# A nanobody against prophage pi2 protein 40

Let's begin with the surface this nanobody covers on prophage pi2 protein 40. It is largely helical, with leucines, aromatic rings and a proline lying among glutamates and lysines. Every structure and binding effect we'll discuss is computed, and none is measured.

Here is the target: MLKKVINVGGKEVAFRSSATVPRLYRAKFKRDIFKDLAKLESSYKGSKEEGEEFAIDDLEIFENVAYIMAYHADNTIPDNIDDWLDQFEMFSIYEVLPEILALWGTNLITDIDSKKNLKKVAGR

And here is the starting nanobody: QVQLVESGGGLVQPGGSLRLSCAASGFKIVYYAMGWYRQAPGKQRELVARFTLFFSPDYADSVKGRFTISGDNAKNTVYLQMNSLKPEDTAVYYCNADKIYFGLRGPSENYWGQGTQVTVSS

Computed backbone of the complex, before any changes:
Amino acid sequence: MLKKVINVGGKEVAFRSSATVPRLYRAKFKRDIFKDLAKLESSYKGSKEEGEEFAIDDLEIFENVAYIMAYHADNTIPDNIDDWLDQFEMFSIYEVLPEILALWGTNLITDIDSKKNLKKVAGR
Amino acid sequence: QVQLVESGGGLVQPGGSLRLSCAASGFKIVYYAMGWYRQAPGKQRELVARFTLFFSPDYADSVKGRFTISGDNAKNTVYLQMNSLKPEDTAVYYCNADKIYFGLRGPSENYWGQGTQVTVSS
């Protein structure tokens, strides 16, 4: 379980990553977070290689991941994702994408280790 | 005050291993695509490995299966584990940081270290 407070355009926002996130994401959005993140990675790598633009659906995937991790940390945020996004200055949530994705990436590594032998958290 | 400092280079026999480190200061590596490049005498600089802390790495074909790029966000440091070293891996290895914008436009932020020499020789 990983939790981090990230400054988003002057607002401090808590994010939480855990093994529960995939289930929360599916319940809220009726989508598979692993498939969605794989699409986002492909779009990122394509944009670096050929100058392809991110599609609007790619930005929605990121917004959904950010929202579900924020909701997981603080269930008092708006239930409507558009109302939540409207709290931020234009594009400020996108500027912190790397930190949010890194928090998820750590959770993915932790899930793999949890299936194997993640008994050493105190030892590292 | 942006700085990238490579270390861990040296002389090693063929088949040996080295671990390079790149300590960054003045910025957080999580916001950058981090990479290792190398330049042999008389040749152009070439990509060896590049990654972000959240997406899978890319490797040059010549190093796949032998080299591993990794990062420690808490130490703001990137590593290159080099195994099964060959004479053709001899080069100066440079750390690079390139700002991530996710398709947004922003000022170019691209930084290089001074390099560390790796020599693979009998």

Numbering runs sequentially along each chain, without an antibody scheme. Mutations are always in the binder, and each variant is built on and compared with the running best, initially the starting nanobody.

## Around the target's Tyr44 and Pro98

We start in CDR3 with Ile100→Tyr, where isoleucine only grazes the target's Tyr44. With the tyrosine in place, predicted binding falls. The ring rests against the target's Tyr44 and Pro98, so the added contact leaves the loss unexplained.

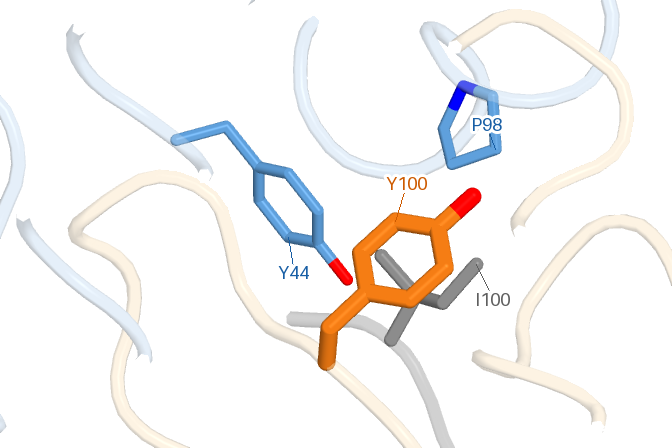
Ile100→Tyr beside the target's Tyr44 and Pro98, with the old side chain gray, the new one orange and target residues blue. Each close-up shows one of several predicted models, with close polar atoms joined by dashes; the text follows the consensus of the predictions, so the two can differ.

In CDR2, Phe54→Tyr alters a ring lying against the target's Pro98, Leu101 and Ala102. The mutation has essentially no effect on predicted binding. The pose shifts, but tyrosine keeps those partners, suggesting room for a hydroxyl.

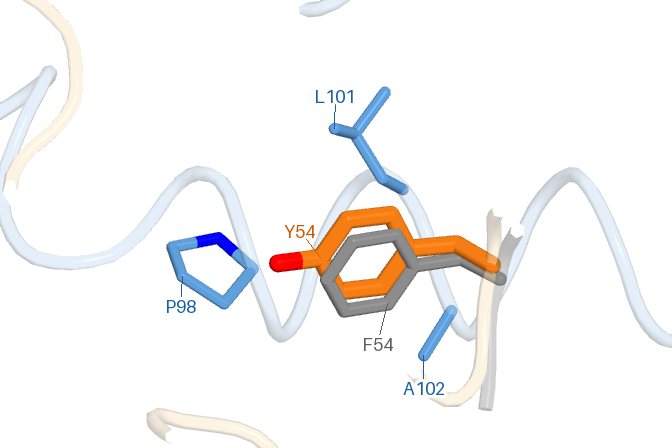
Phe54→Tyr with the target's Pro98, Leu101 and Ala102.

Over in CDR1, Tyr31→His replaces a residue that touches the target's Pro98 and Glu99 and hydrogen-bonds to the latter. According to the prediction, the binder is no better or worse at holding the target. Histidine, another polar ring, reproduces these interactions, and we keep the starting design.

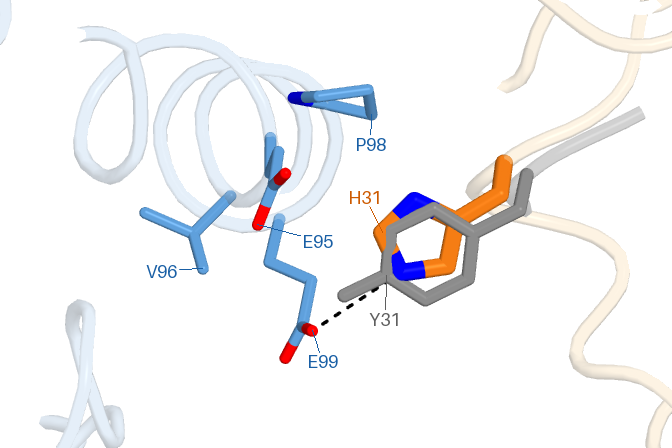
Tyr31→His with the target's Glu95, Val96, Pro98 and Glu99.

## The surface around the target's Leu101

Now take Phe55→Glu + Asp98→Asn. In CDR2, Phe55 nestles against the target's Leu40, Glu41, Tyr44 and Leu101; in CDR3, Asp98 forms a salt bridge with the target's Lys48. Under this pair, predicted binding is far worse, and no reliable pose emerges. A charge among leucines could be costly, but so could losing the bridge.

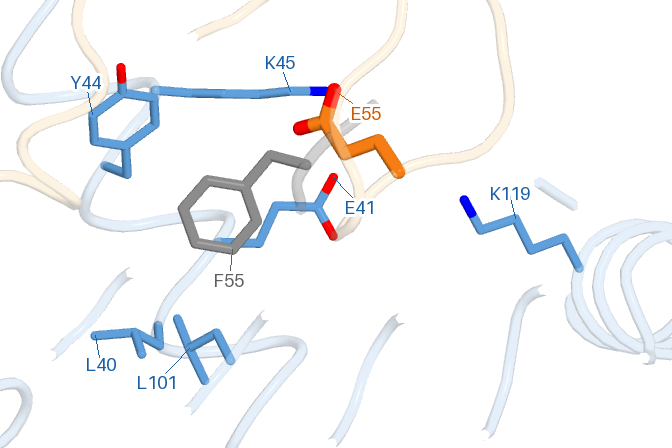
Phe55→Glu with the target's Leu40, Glu41, Tyr44, Lys45, Leu101 and Lys119.

Next is Pro57→Ser + Phe102→Val. CDR2's Pro57 brushes the target's Lys45, while CDR3's Phe102 sits against the target's Tyr44, Phe54, Leu97, Pro98 and Leu101. The pair appears to impair predicted binding severely, leaving the placement uncertain. Valine may be too short, or serine may loosen its loop.

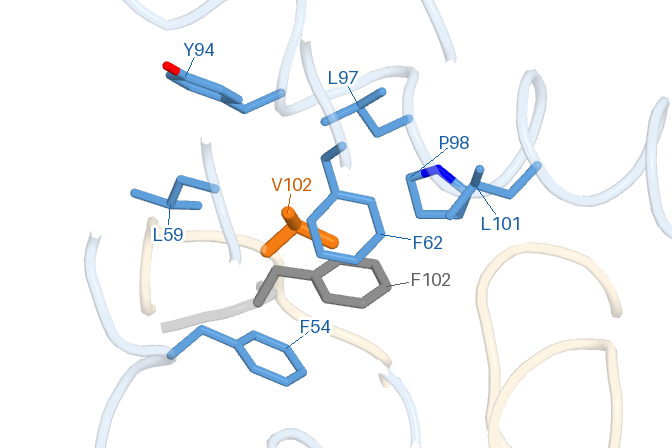
Phe102→Val with the target's Phe54, Leu59, Phe62, Tyr94, Leu97, Pro98 and Leu101.

Ser56→Ala + Phe102→His changes that same ring, along with a CDR2 serine whose side chain and backbone hydrogen-bond to the target's Glu41 and Lys45. With both in place, predicted binding falls steeply, and the complex cannot be modelled reliably. Either the missing hydroxyl or a polar ring in greasy surroundings could be responsible.

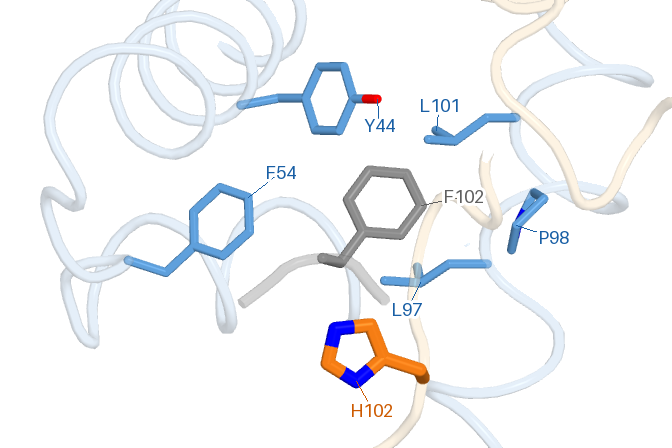
Phe102→His, overlaid on the earlier pose, with the target's Tyr44, Phe54, Leu97, Pro98 and Leu101.

Phe55→Tyr + Ile100→Lys changes the ring beside the target's Leu40 and Leu101 and the isoleucine skimming its Tyr44. The combination greatly weakens predicted binding. Both mutations add polarity, but without a dependable structure we can say little more.

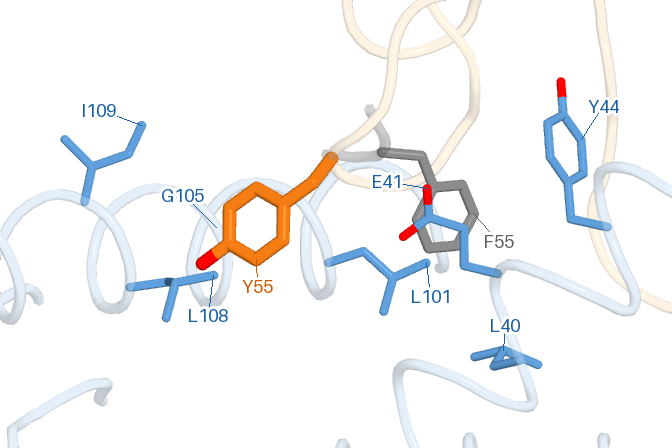
Phe55→Tyr, overlaid on the earlier pose, with the target's Leu40, Glu41, Tyr44, Leu101, Gly105, Leu108 and Ile109.

Phe55→Tyr + Pro57→Thr pairs that ring substitution with replacement of the proline near the target's Lys45. According to the prediction, the binder becomes far worse at holding the target, with no settled pose. Suspicion falls on the tyrosine these two variants share, though neither isolates it.

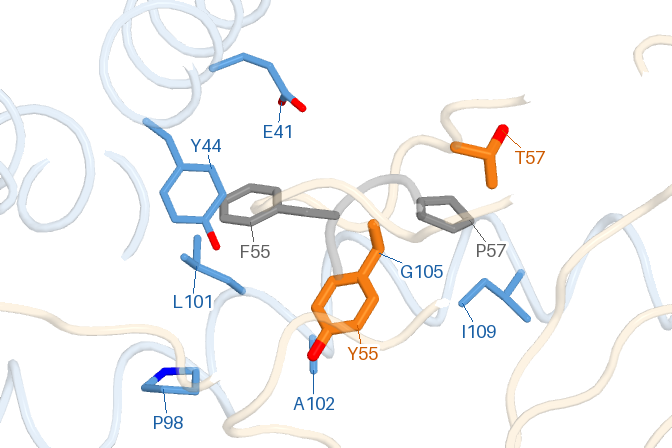
Phe55→Tyr + Pro57→Thr with the target's Glu41, Tyr44, Pro98, Leu101, Ala102, Gly105 and Ile109.

Phe102→Arg changes only the ring lying among the target's Phe54, Leu97 and their neighbors. Under this mutation, predicted binding is much worse, and the binder's position is unresolved. This hydrophobic patch probably cannot compensate for burying a charge.

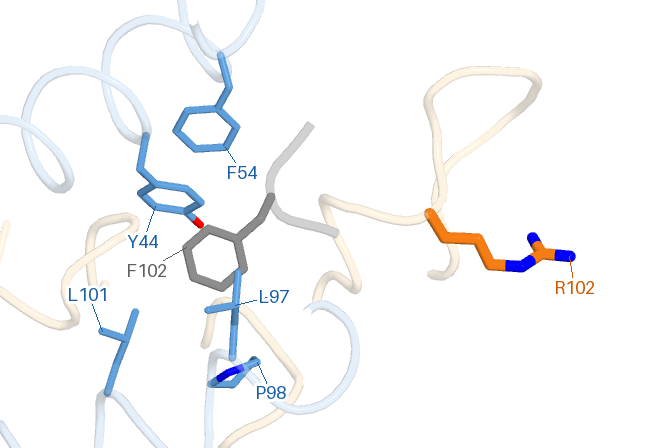
Phe102→Arg, overlaid on the earlier pose, with the target's Tyr44, Phe54, Leu97, Pro98 and Leu101.

Phe55→His likewise changes just the ring against the target's Leu40, Glu41, Tyr44 and Leu101. It appears to impair predicted binding drastically, and no trustworthy pose results. Every replacement here is more polar than phenylalanine, suggesting a need for a nonpolar side chain. The starting design remains the running best.

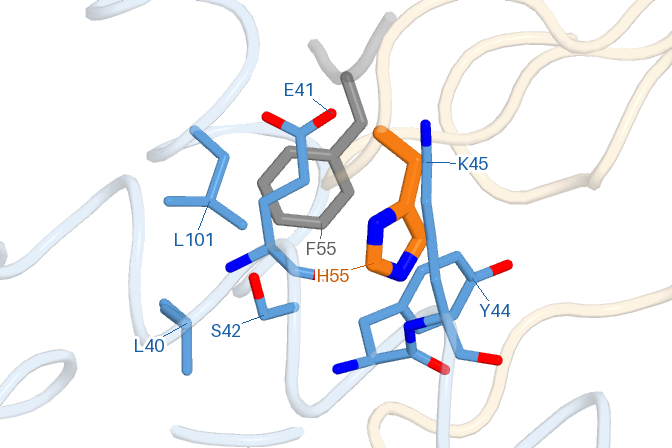
Phe55→His, overlaid on the earlier pose, with the target's Leu40, Glu41, Ser42, Tyr44, Lys45 and Leu101.

## CDR2 and the target's Tyr44, Lys45 and Phe54

Thr52→Phe replaces a small residue touching the target's Tyr44. With phenylalanine in place, predicted binding rises, and this becomes the running best. The ring reaches both Tyr44 and Phe54 of the target, plausibly completing an aromatic cluster. The pose shifts: the binder's own Phe54 leaves the target's Pro98 and gains its Leu37 and Trp104, while the binder's Asp98 loses its salt bridge.

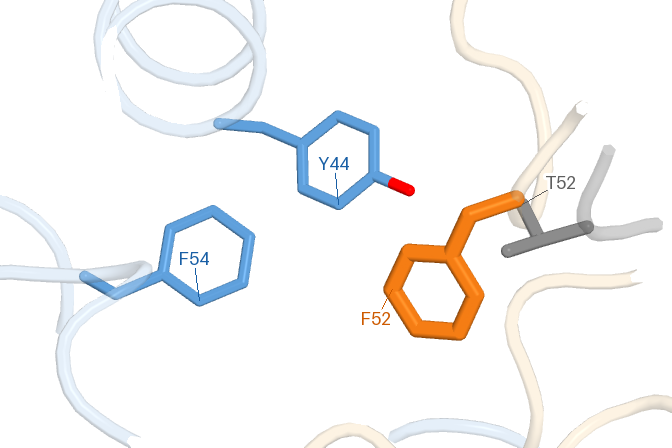
Thr52→Phe with the target's Tyr44 and Phe54.

Phe52→Tyr + Pro57→Ser alters that new ring and the proline skirting the target's Lys45. The pair weakens predicted binding. In a shifted pose, tyrosine keeps the target's Tyr44 but loses its Phe54, and serine just grazes its Asn107 and Arg124. The broken cluster may matter, though the mutations cannot be separated.

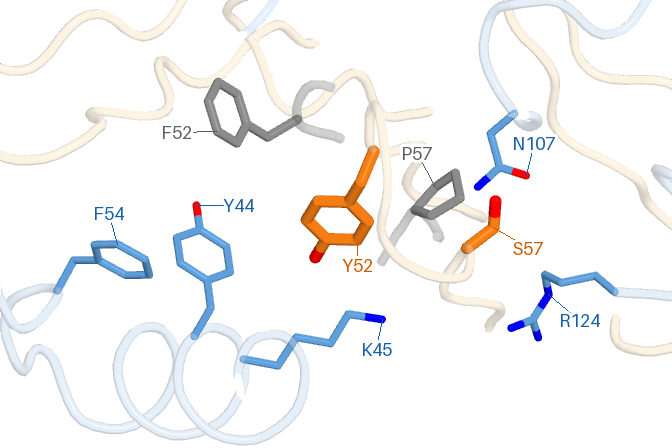
Phe52→Tyr + Pro57→Ser with the target's Tyr44, Lys45, Phe54, Asn107 and Arg124.

Tyr31→Arg + Phe52→Ile replaces the hydrogen-bond partner of the target's Glu99 and the ring spanning its Tyr44 and Phe54. According to the prediction, the binder is far worse at holding the target. Yet arginine forms a salt bridge with Glu99, and isoleucine keeps both aromatic partners. The pose moves and the binder's Ser56 loses a hydrogen bond to the target's Lys45, which may only partly explain the drop.

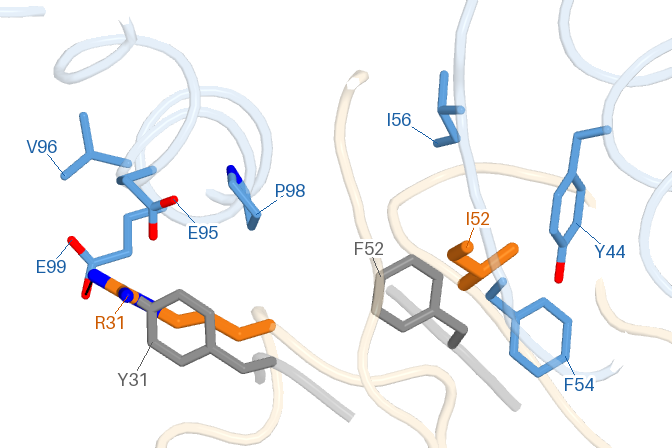
Tyr31→Arg + Phe52→Ile with the target's Tyr44, Phe54, Ile56, Glu95, Val96, Pro98 and Glu99.

Pro57→Tyr tests the proline alone, with its faint contact to the target's Lys45. Under this mutation, predicted binding is much worse. The new residue gains a backbone hydrogen bond to Lys45, but as the pose shifts, the binder's Phe55 leaves the target's Leu40, and its Ser56 loses hydrogen bonds to Glu41 and Lys45. Proline probably holds these neighbors in position.

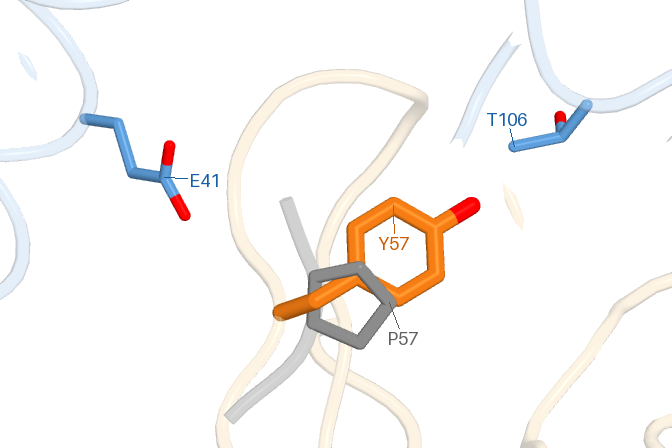
Pro57→Tyr, with the old binder overlaid on the new pose, beside the target's Glu41 and Thr106.

## Along the target's Pro98 helix and beyond

Consider Val30→Met + Asp98→Lys. CDR1's Val30 touches the target's Pro98, and the binder's Asp98 now sits near a like charge, the target's Glu50. The pair appears to have no real effect on predicted binding. The pose shifts, methionine reaches Glu99 as well, and lysine lies against Glu50. Removing the apparent repulsion brings no net benefit, so we keep the Thr52→Phe design.

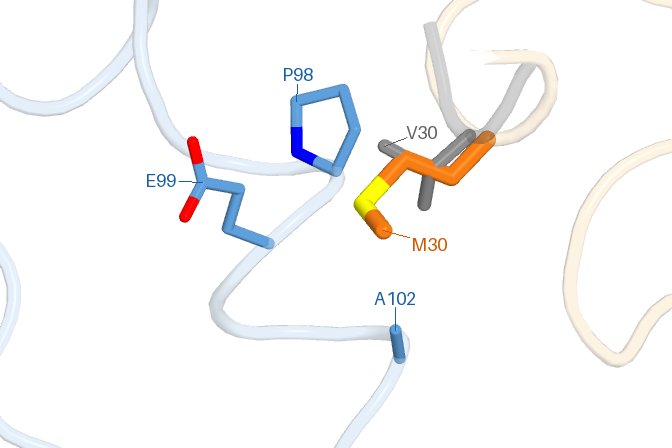
Val30→Met with the target's Pro98, Glu99 and Ala102.

Phe54→Val + Phe102→Ile shrinks two binder rings. The first contacts the target's Leu37, Leu101, Trp104 and Gly105; the second, the target's Phe54, Phe62, Leu97, Pro98 and Leu101. With both mutations in place, predicted binding rises, giving a new running best. Valine keeps only Trp104, while isoleucine keeps everything except Leu101. The pose shifts, and the binder's Leu104 gains the target's Tyr94 and Glu95. Smaller hydrophobic side chains may let CDR3 settle better, but the credit belongs to the pair.

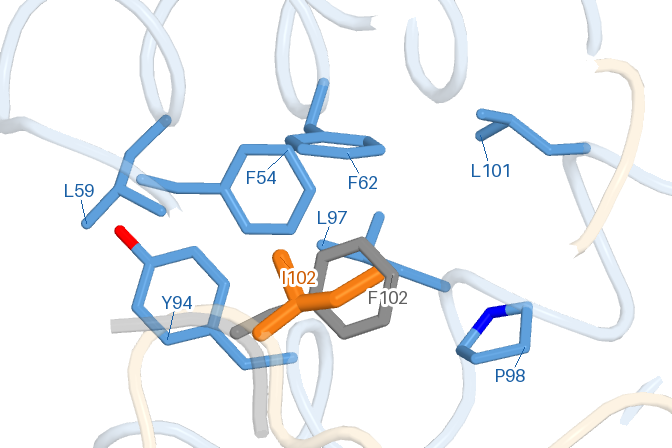
Phe102→Ile with the target's Phe54, Leu59, Phe62, Tyr94, Leu97, Pro98 and Leu101.

Tyr31→Phe removes the hydroxyl from the ring that touches the target's Pro98 and hydrogen-bonds to its Glu99. The mutation leaves predicted binding about the same. The packing survives without the hydrogen bond, suggesting that bond contributes little. We keep tyrosine.

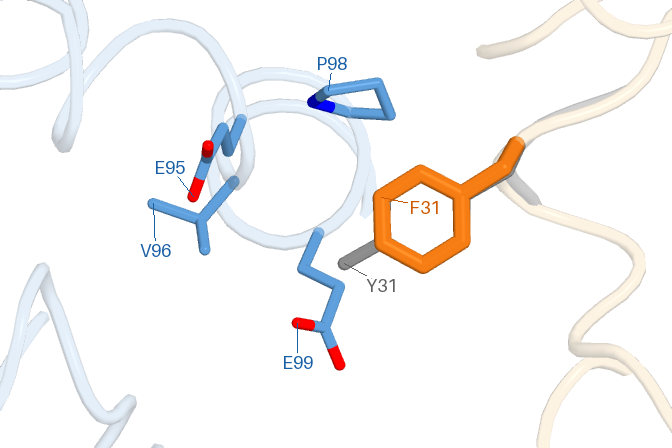
Tyr31→Phe with the target's Glu95, Val96, Pro98 and Glu99.

Leu53→Arg + Asp58→Glu changes two CDR2 residues: a leucine against the target's Pro98 and an aspartate salt-bridged to its Lys45. According to the prediction, the binder is far worse at holding the target, and no credible pose forms. Arginine may suit that nonpolar contact poorly, or the longer acid may misalign the bridge.

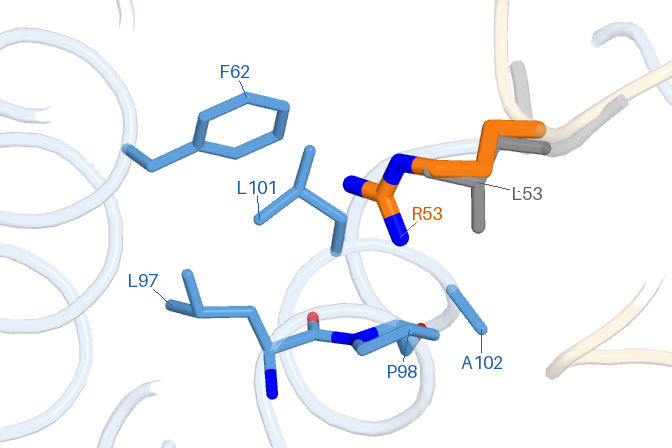
Leu53→Arg, overlaid on the earlier pose, with the target's Phe62, Leu97, Pro98, Leu101 and Ala102.

## What this surface wants

The best design overall carries Thr52→Phe + Phe54→Val + Phe102→Ile. Its interface is confidently modelled, and its predicted binding is far better than the starting nanobody's.

Here is its sequence: QVQLVESGGGLVQPGGSLRLSCAASGFKIVYYAMGWYRQAPGKQRELVARFFLVFSPDYADSVKGRFTISGDNAKNTVYLQMNSLKPEDTAVYYCNADKIYIGLRGPSENYWGQGTQVTVSS

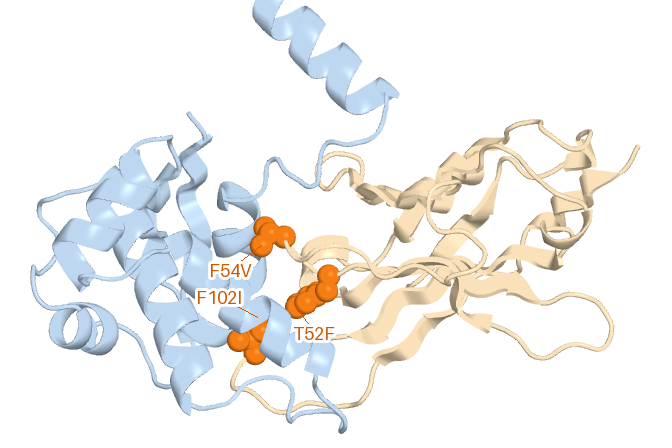
The final complex, with the target pale blue, the binder pale orange and side chains that differ from the start as orange spheres.

The predictions favor a hydrophobic center. On the binder, that means phenylalanine at 52 against the target's Tyr44, and phenylalanine at 55 against its Leu40, Glu41 and Tyr44. Binder position 102 suits a sizable nonpolar residue facing the target's Phe54, Phe62, Leu97 and Pro98, with isoleucine favored when accompanied by valine at 54.

At the edges, the favored design keeps the binder's Ser56 and Asp58 bonded to the target's Lys45, with Pro57 probably shaping their loop, although Ser56 and Asp58 are never tested alone. Binder position 31 accepts tyrosine, histidine or phenylalanine.

The predictions argue against polar or charged side chains at binder positions 55 and 102, replacing Pro57, and tyrosine at 100. They also caution against judging a mutation by its added contacts, since on this surface a local gain can come with a shifted pose and losses elsewhere.